User: The target is an HPr domain-containing protein from Lentisphaerota.

Target sequence: MLERKVVIRNQAGIHCRPSSMILMAAQEFPGCRFKVTSRNGDSDLTSILSLISLGLERGNEVTITADGAEEEAAMEKIAHLFSFEFDFPRE

Starting minibinder: SALFNENEGGVSAKKRISTLRRLLRYVRKMPGNDKPEIRRAARFLERIATRLARKYKKGLPTRKDAKKADAAAMKLVKAIIKAEN

Backbone model:
């Protein structure tokens, strides 16, 4: 089991597009279980509604746990997406 | 937020209902909300939210109801993303 703290950097937080991308990334690792904990609740990354419901904004911190098959690769991808700046497209 | 207070293991029906309603409010304010794909997905999601809320008051929602709500939400989210291009 791996645990990592990540700060949300996206200007609009974790809304529709970031939530969709995070959920799809979690599905790439079916043997890995996730838990994302925030001050407003937690999500296991199996429900788009649970993730959106956290209301994560830029500057919020979450604690991510990944436990199972390929947990290191899974953590790296999921943590990256939570901190990614989706709202700064350059093209 | 008070809308997301039920943290018993998985995602509660109450949390799903409130989040579905927030997505509908978002759609009503977004540019391009008159596109057919968004209108269809929003109408379907609204029906699911209403049914889930009714079942929740009776203590009857099932895992299938939750999965249907998540699928409806994902379909609407994908339509929103496509409209934003």
């Amino acid at each position: 089991m791996l645990e990592r703290k990540v700060v949300i950097r996206n200007q609009a937080g974790i809304h529709c597009r970031p939530s969709s991308m995070i959920l799809m990334a979690a599905q790439e690792f079916p043997g890995c279980r996730f838990k994302v904990t925030s001050r407003n609740g937690d999500s296991d990354l199996t429900s788009i509604l649970s993730l959106i419901s956290l209301g994560l904004e830029r500057g919020n911190e979450v604690t991510i746990t990944a436990d199972g098959a390929e947990e290191e690769a899974a953590m790296e991808k999921i943590a990256h997406l939570f901190s990614f700046e989706f709202d700064f497209p350059r093209e | 937020s008070a809308l997301f207070n039920e943290n018993e293991g998985g995602v509660s029906a109450k949390k799903r209902i409130s989040t579905l309603r927030r997505l509908l409010r978002y759609v009503r304010k977004m540019p391009g909300n008159d596109k057919p794909e968004i209108r269809r997905a929003a109408r379907f999601l609204e029906r699911i939210a209403t049914r889930l809320a009714r079942k929740y008051k009776k203590g009857l929602p099932t895992r299938k109801d939750a999965k249907k709500a998540d699928a409806a939400a994902m379909k609407l989210v994908k339509a929103i993303i496509k409209a934003e291009n």

All structures here are predicted, and every binding outcome is inferred from them rather than measured.

Is it true that Y26N/A69V in the binder would leave predicted binding unaffected?

Model: No, predicted binding drops sharply. At the start, Tyr26 in binder helix 1 has no lasting target contact, and Ala69 in helix 3 only grazes target Leu49. The new design has no reliable placement on the target, and neither replacement can be blamed alone. The starting design remains the current lead.

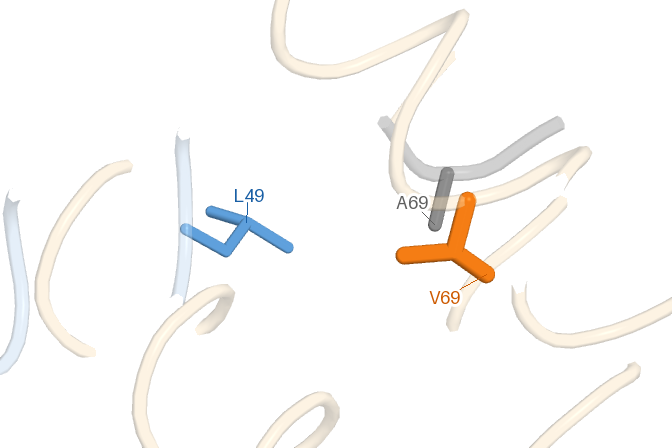
A69V is shown beside target Leu49, with the old side chain gray, the new one orange and the target blue. These views use one predicted model apiece and draw its polar contacts as dashes; a bond that most other predictions lack is treated as absent in the text.

User: Does D70H leave modelled binding intact?

Model: No, it severely impairs modelled binding. Asp70 in binder helix 3 rests against target Ser47 and hydrogen-bonds to it. With histidine, no dependable bound arrangement emerges, which suggests that a bulkier ring cannot stand in for the compact carboxylate. Asp70 stays.

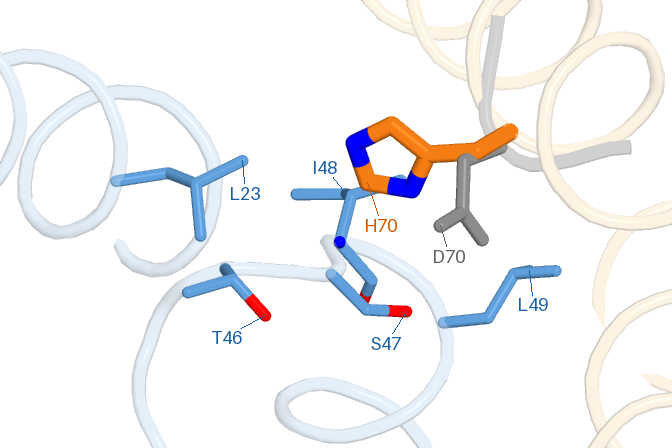
D70H is laid onto the earlier pose, near target Ser47, Ile48 and Leu49.

User: Might I81Q be expected to bind the target more poorly?

Model: Yes, poorer binding is expected. Ile81 in binder helix 3 lies against target Arg17. Glutamine keeps that contact and adds a hydrogen bond to target Ser20, but the bond may not repay the cost of drawing a polar amide out of water. The replacement is dropped.

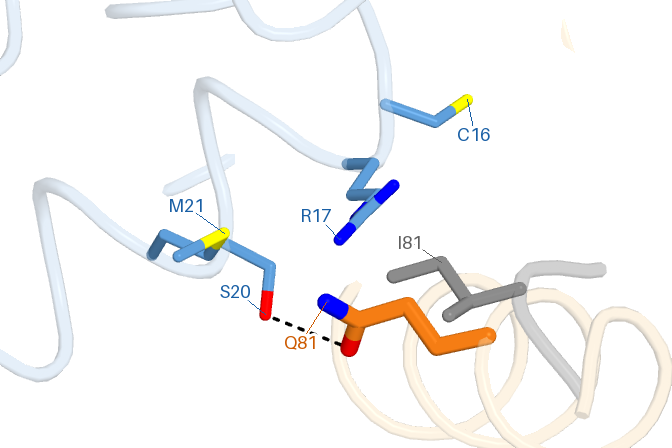
I81Q is shown with target Cys16, Arg17, Ser20 and Met21.

User: Could T19Y/D70L cost the binder some of its predicted grip?

Model: Yes, the predicted grip loosens greatly. Thr19 in binder helix 1 nestles among target Leu49, Ile52 and Ser53, where tyrosine may be too large, and leucine cannot reproduce Asp70's hydrogen bond to target Ser47. Either could matter, but this design's placement is too uncertain to read its contacts. Neither is kept.

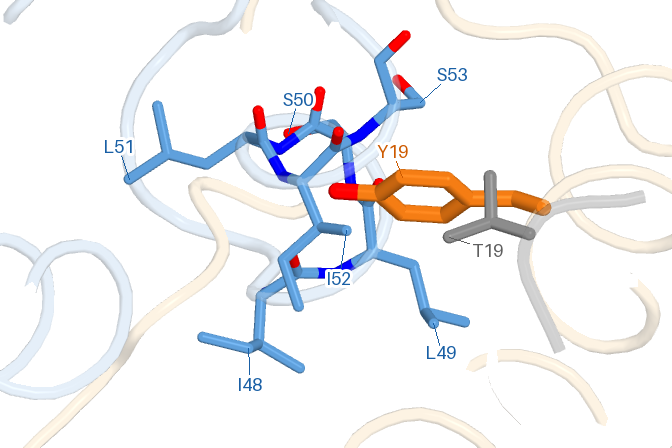
T19Y is laid onto the earlier pose, near target Leu49, Ile52 and Ser53.

User: Does S1N make the modelled binder stickier?

Model: No, it is predicted to be about equally sticky. Neither serine nor asparagine at the tip of the binder's opening loop holds a contact with the target. The current lead is unchanged.

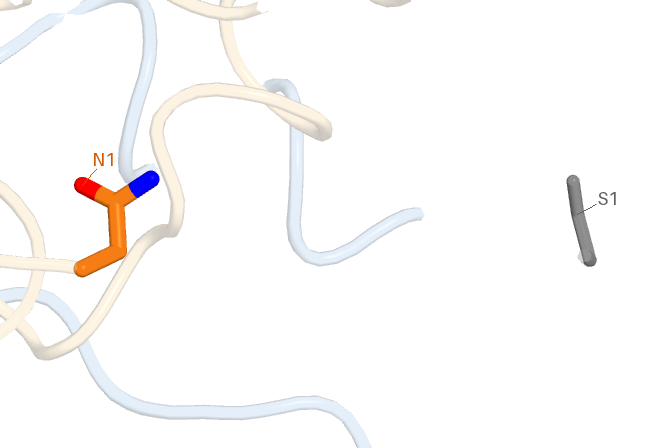
S1N is shown with the old binder laid onto the new pose and no target residue close enough to draw.

User: Describe the predicted binding consequence of R22I.

Model: Negligible. Arg22 in binder helix 1 only brushes target Ile52 and Ser53, and isoleucine keeps no regular contact. Binder Met74 also loses touch with target Leu23, so these contacts appear dispensable. R22I is not carried forward.

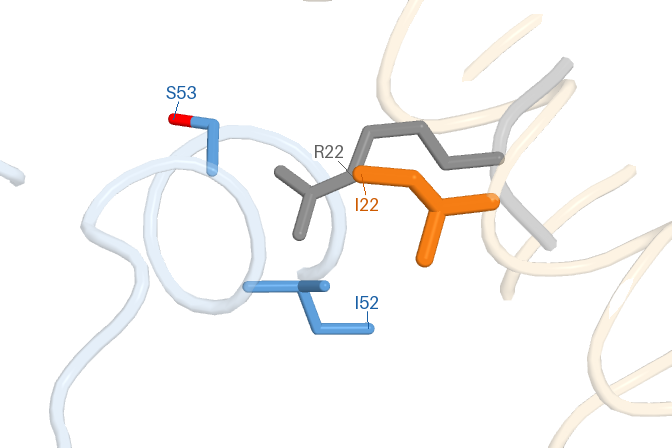
R22I is shown beside target Ile52 and Ser53.

User: Is it true that L60K/I81V would leave computed binding unaffected?

Model: No, computed binding rises. Binder loop position 60 stays off the target as leucine or lysine, while Val81 meets target Arg17 as isoleucine does. Lysine may suit a loop in water, and valine preserves a branched nonpolar contact, but their contributions cannot be separated. This design becomes the current lead.

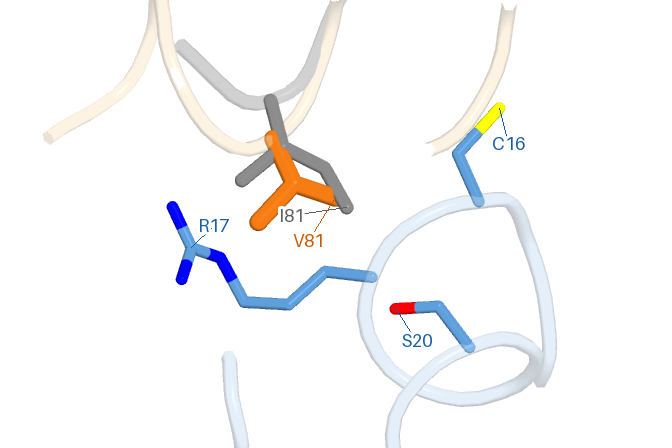
I81V is shown with target Cys16, Arg17 and Ser20.

User: Does Y26N alone leave the current lead's predicted binding intact?

Model: No, predicted binding suffers badly. In the current lead, binder Tyr26 leans against target His15, a contact the shorter asparagine loses. The aromatic ring may therefore supply useful surface, or support helix 1. Y26N could also account for the Y26N/A69V result, although the starting design has no persistent contact there.

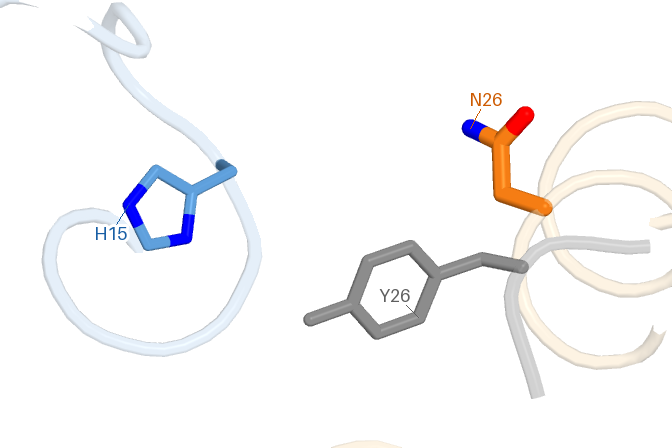
Y26N is shown beside target His15.

User: Might L20W be expected to bind more poorly?

Model: Yes, much poorer binding is expected. Leu20 in binder helix 1 is among the side chains surrounding target Leu49. With tryptophan, the binder finds no convincing position on the target, plausibly because the large ring crowds that space. The replacement is discarded.

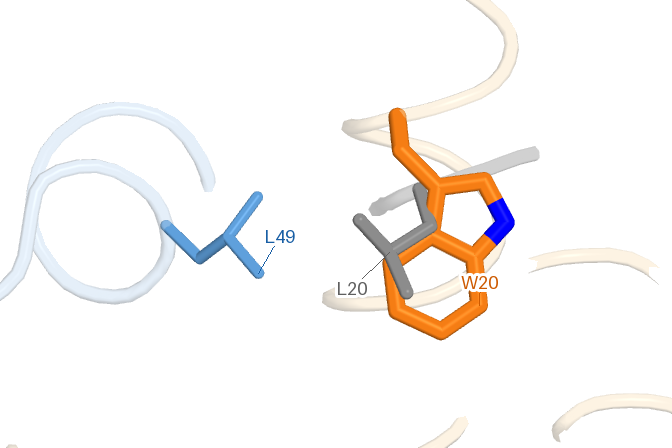
L20W is shown beside target Leu49.

User: Could L45A cost the binder some of its modelled grip?

Model: No, the modelled grip tightens. Position 45 in binder helix 2 makes no sustained target contact as either residue. Elsewhere, binder Val81 gains contact with target Cys16, while binder Glu84 loses its salt bridge to target Arg17. Alanine may let the helices settle differently, but the contacts give no clear explanation. L45A joins L60K/I81V in the current lead.

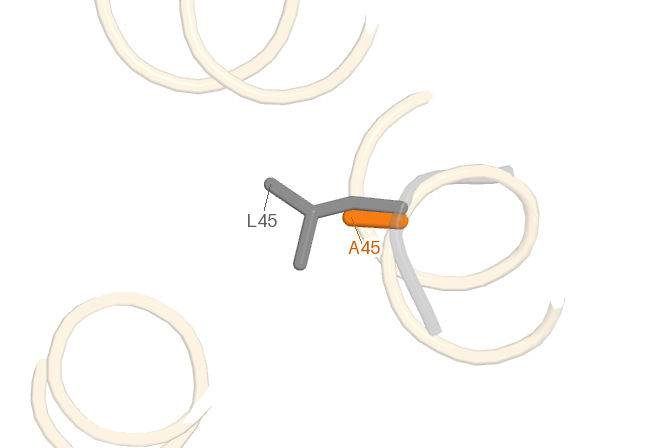
L45A is shown with no target residue close enough to draw.

User: Does G9Q/D70L make the binder stickier in the predictions?

Model: No, it is predicted to be far less sticky. Binder loop residue Gly9 skims target Asp44, Thr46 and Ser50, whereas glutamine holds no contact. Binder Leu70 gives up the hydrogen bond to target Ser47 and scarcely reaches target Leu49.

The binder also shifts. Its Leu3 meets target Ser20 and Leu23, and its Glu6 hydrogen-bonds to target Ser47, but its Arg16 and Thr19 leave target Leu49, and Thr19 also leaves target Ile52. Losing Asp70 is a plausible cause, though G9Q may contribute. Neither is kept.

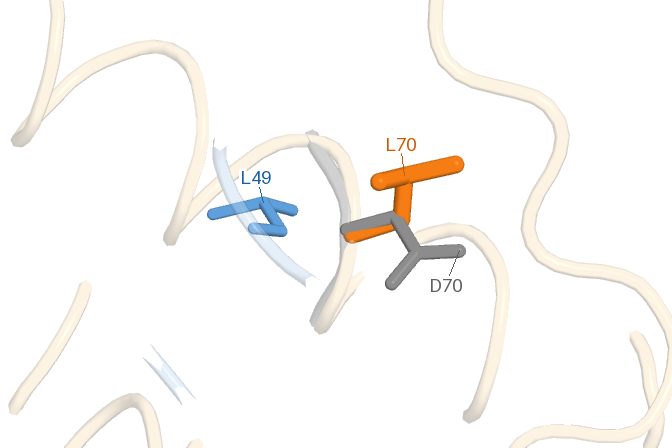
D70L is shown near target Leu49, with the old binder laid onto the new pose.

User: What is the expected binding consequence of R16H?

Model: Neutral. Arg16 in binder helix 1 lies along target Leu49, and histidine keeps that contact while also reaching target Ser50. Binder Asp70 gains hydrogen bonds to the backbone of target Ile48 and Leu49, without evident benefit. Covering Leu49 may matter more here than arginine's charge. The current lead keeps Arg16.

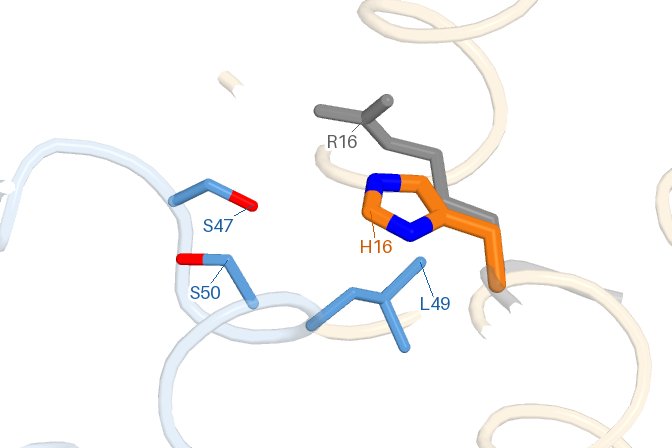
R16H is shown with target Ser47, Leu49 and Ser50.

User: Is it true that L23M would leave predicted binding unaffected?

Model: No, predicted binding drops. Position 23 in binder helix 1 touches target Ile52 as either leucine or methionine. The losses lie elsewhere: binder Ile80 and Val81 part from target Cys16, and binder Asn85 loses a hydrogen bond to target Arg17. The longer, more flexible methionine may alter how the end of helix 3 sits. The binder keeps Leu23.

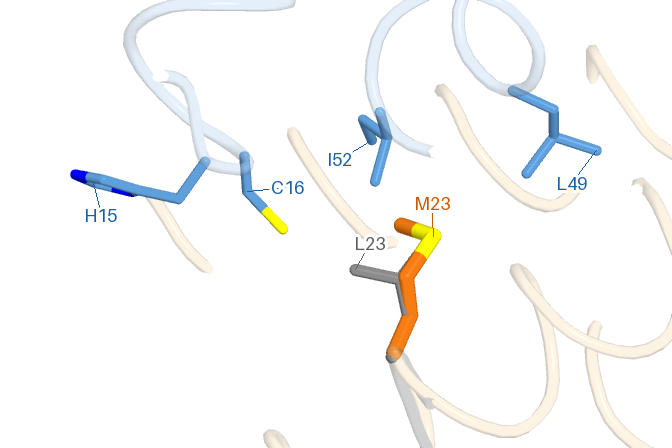
L23M is shown with target His15, Cys16, Leu49 and Ile52.

User: Does K78L leave computed binding intact?

Model: Yes, and computed binding improves. Lys78 in binder helix 3 has no regular target partner. Leucine lightly touches target Ser20, and binder Met74 now settles against that serine too. Exchanging a charge for a helix-friendly nonpolar side chain may make this edge of the interface fit more closely. K78L is added to the current lead.

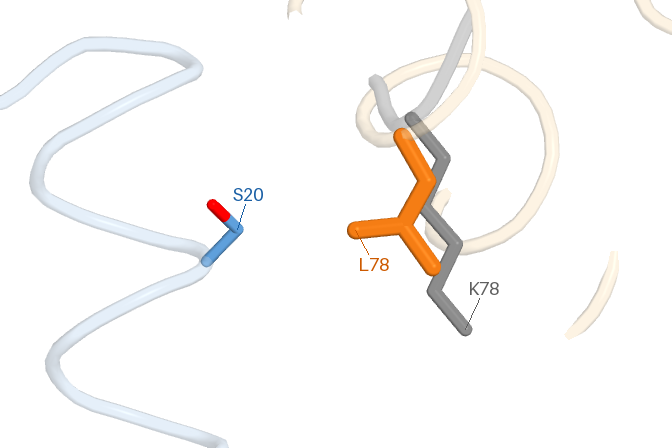
K78L is shown beside target Ser20.

User: Might T19L/D70V be expected to bind more poorly?

Model: Yes, far poorer binding is expected. Binder Leu19 still meets target Leu49 and Ile52 but loses threonine's contact with target Ser53. Binder Val70 lacks the hydrogen bond to target Ser47 and only grazes target Leu49.

The binder moves, bringing its Val77 to target Ile52 and its Glu84 to target Arg17. Its Val11 leaves target Ser50, and its Arg16 and Leu20 leave target Leu49. Polar side chains may help align this interface, but these two replacements cannot be judged separately. Both are dropped.

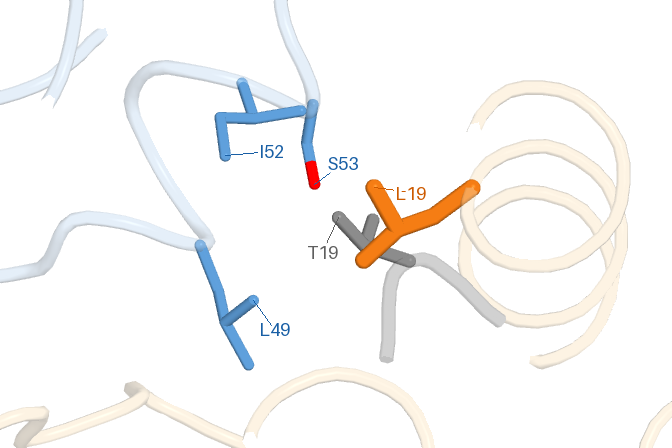
T19L is shown with target Leu49, Ile52 and Ser53.

User: Could F4Q cost the binder some of its predicted grip?

Model: No, the predicted grip stays about as before. Position 4 in the binder's opening loop has no consistent target contact with either side chain, so the aromatic ring seems unnecessary. The current lead stands.

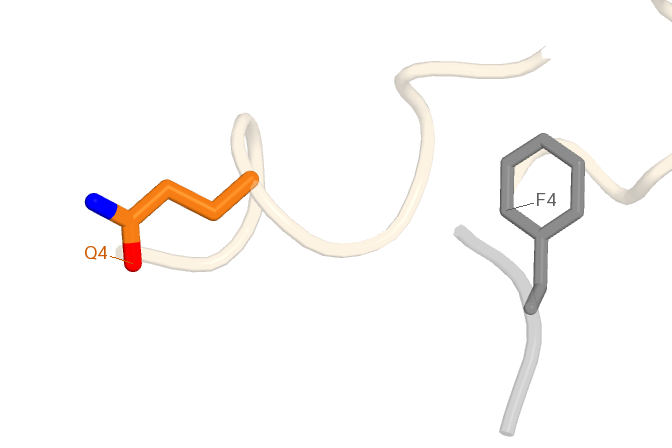
F4Q is shown with the old binder laid onto the new pose and no target residue near enough to draw.

User: Does L20A make the modelled binder stickier?

Model: No, it is modelled as about equally sticky. Alanine at binder position 20 still contacts target Leu49, as leucine does. Together with L20W, this suggests that the position tolerates shrinking much better than added bulk. The current lead retains Leu20.

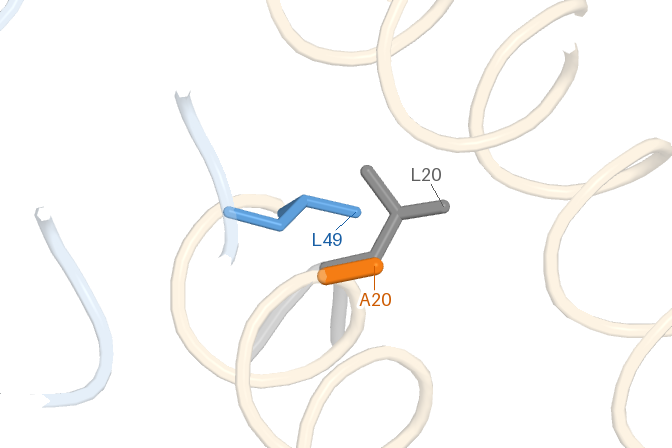
L20A is shown beside target Leu49.

User: Describe the computed binding consequence of R16T.

Model: Decline. Unlike arginine, threonine at binder position 16 hardly reaches target Leu49, and binder Met74 loses contact with target Ser20. Binder Asp70 gains the same backbone hydrogen bonds as with R16H, but they apparently do not compensate. Threonine may be too short to cover Leu49 as arginine and histidine do. Arg16 stays.

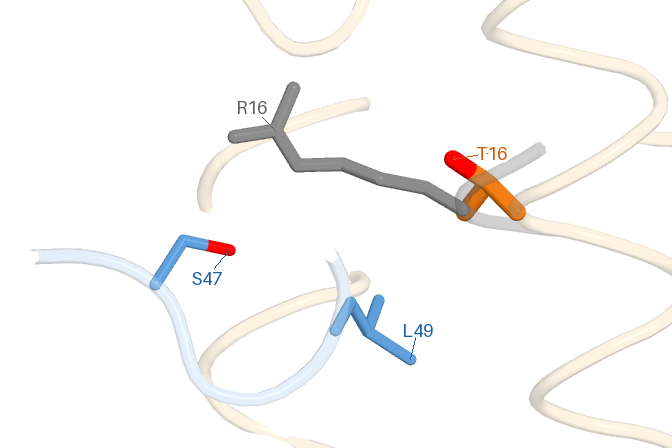
R16T is shown with target Ser47 and Leu49.

User: Which design is best overall, and what does this target want from a binder?

Model: The best design carries L45A/L60K/K78L/I81V. It is predicted to bind far better than the start, and its interface is modelled with confidence.

Final sequence: SALFNENEGGVSAKKRISTLRRLLRYVRKMPGNDKPEIRRAARFAERIATRLARKYKKGKPTRKDAKKADAAAMKLVLAIVKAEN

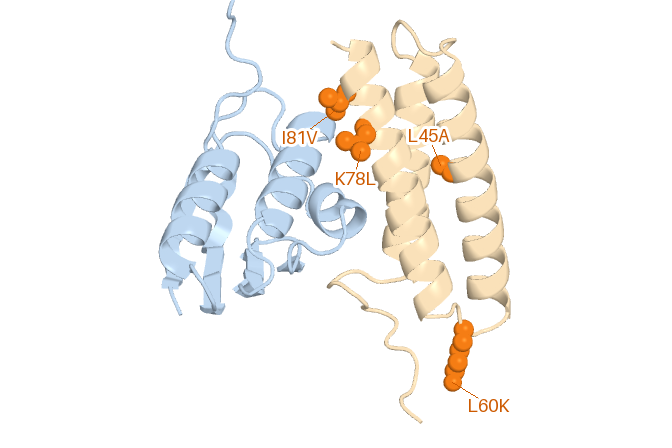
The final complex shows the target in pale blue, the binder in pale orange and the side chains changed by L45A/L60K/K78L/I81V as orange spheres.

The predictions favor a binder whose helices 1 and 3 fit closely around target Leu49, using Arg16, Thr19, Leu20 and Ala73. Position 16 appears to need the reach of arginine or histidine, while position 20 accepts leucine or alanine. Nearby, binder Thr19 and Leu23 cover target Ile52, and binder Val11 and Lys15 meet target Ser50 and Ser53, respectively.

They also favor aspartate at binder position 70, hydrogen-bonded to target Ser47. Every design lacking it has much weaker predicted binding, although only D70H tests the position alone. Further along helix 3, nonpolar side chains suit the surface: binder Met74 lies against target Ser20 and Ile48, and binder Val77, Ile80 and Val81 gather around target Cys16, with Val81 also touching target Arg17. Binder Tyr26, Ala45 and Leu78 are favored too, though they lie outside the main final contacts.

The changes the predictions disfavor in the binder are replacing Asp70, a bulky ring at position 20, threonine at 16, methionine at 23, asparagine at 26, and glutamine at 81, even though it offers an extra hydrogen bond.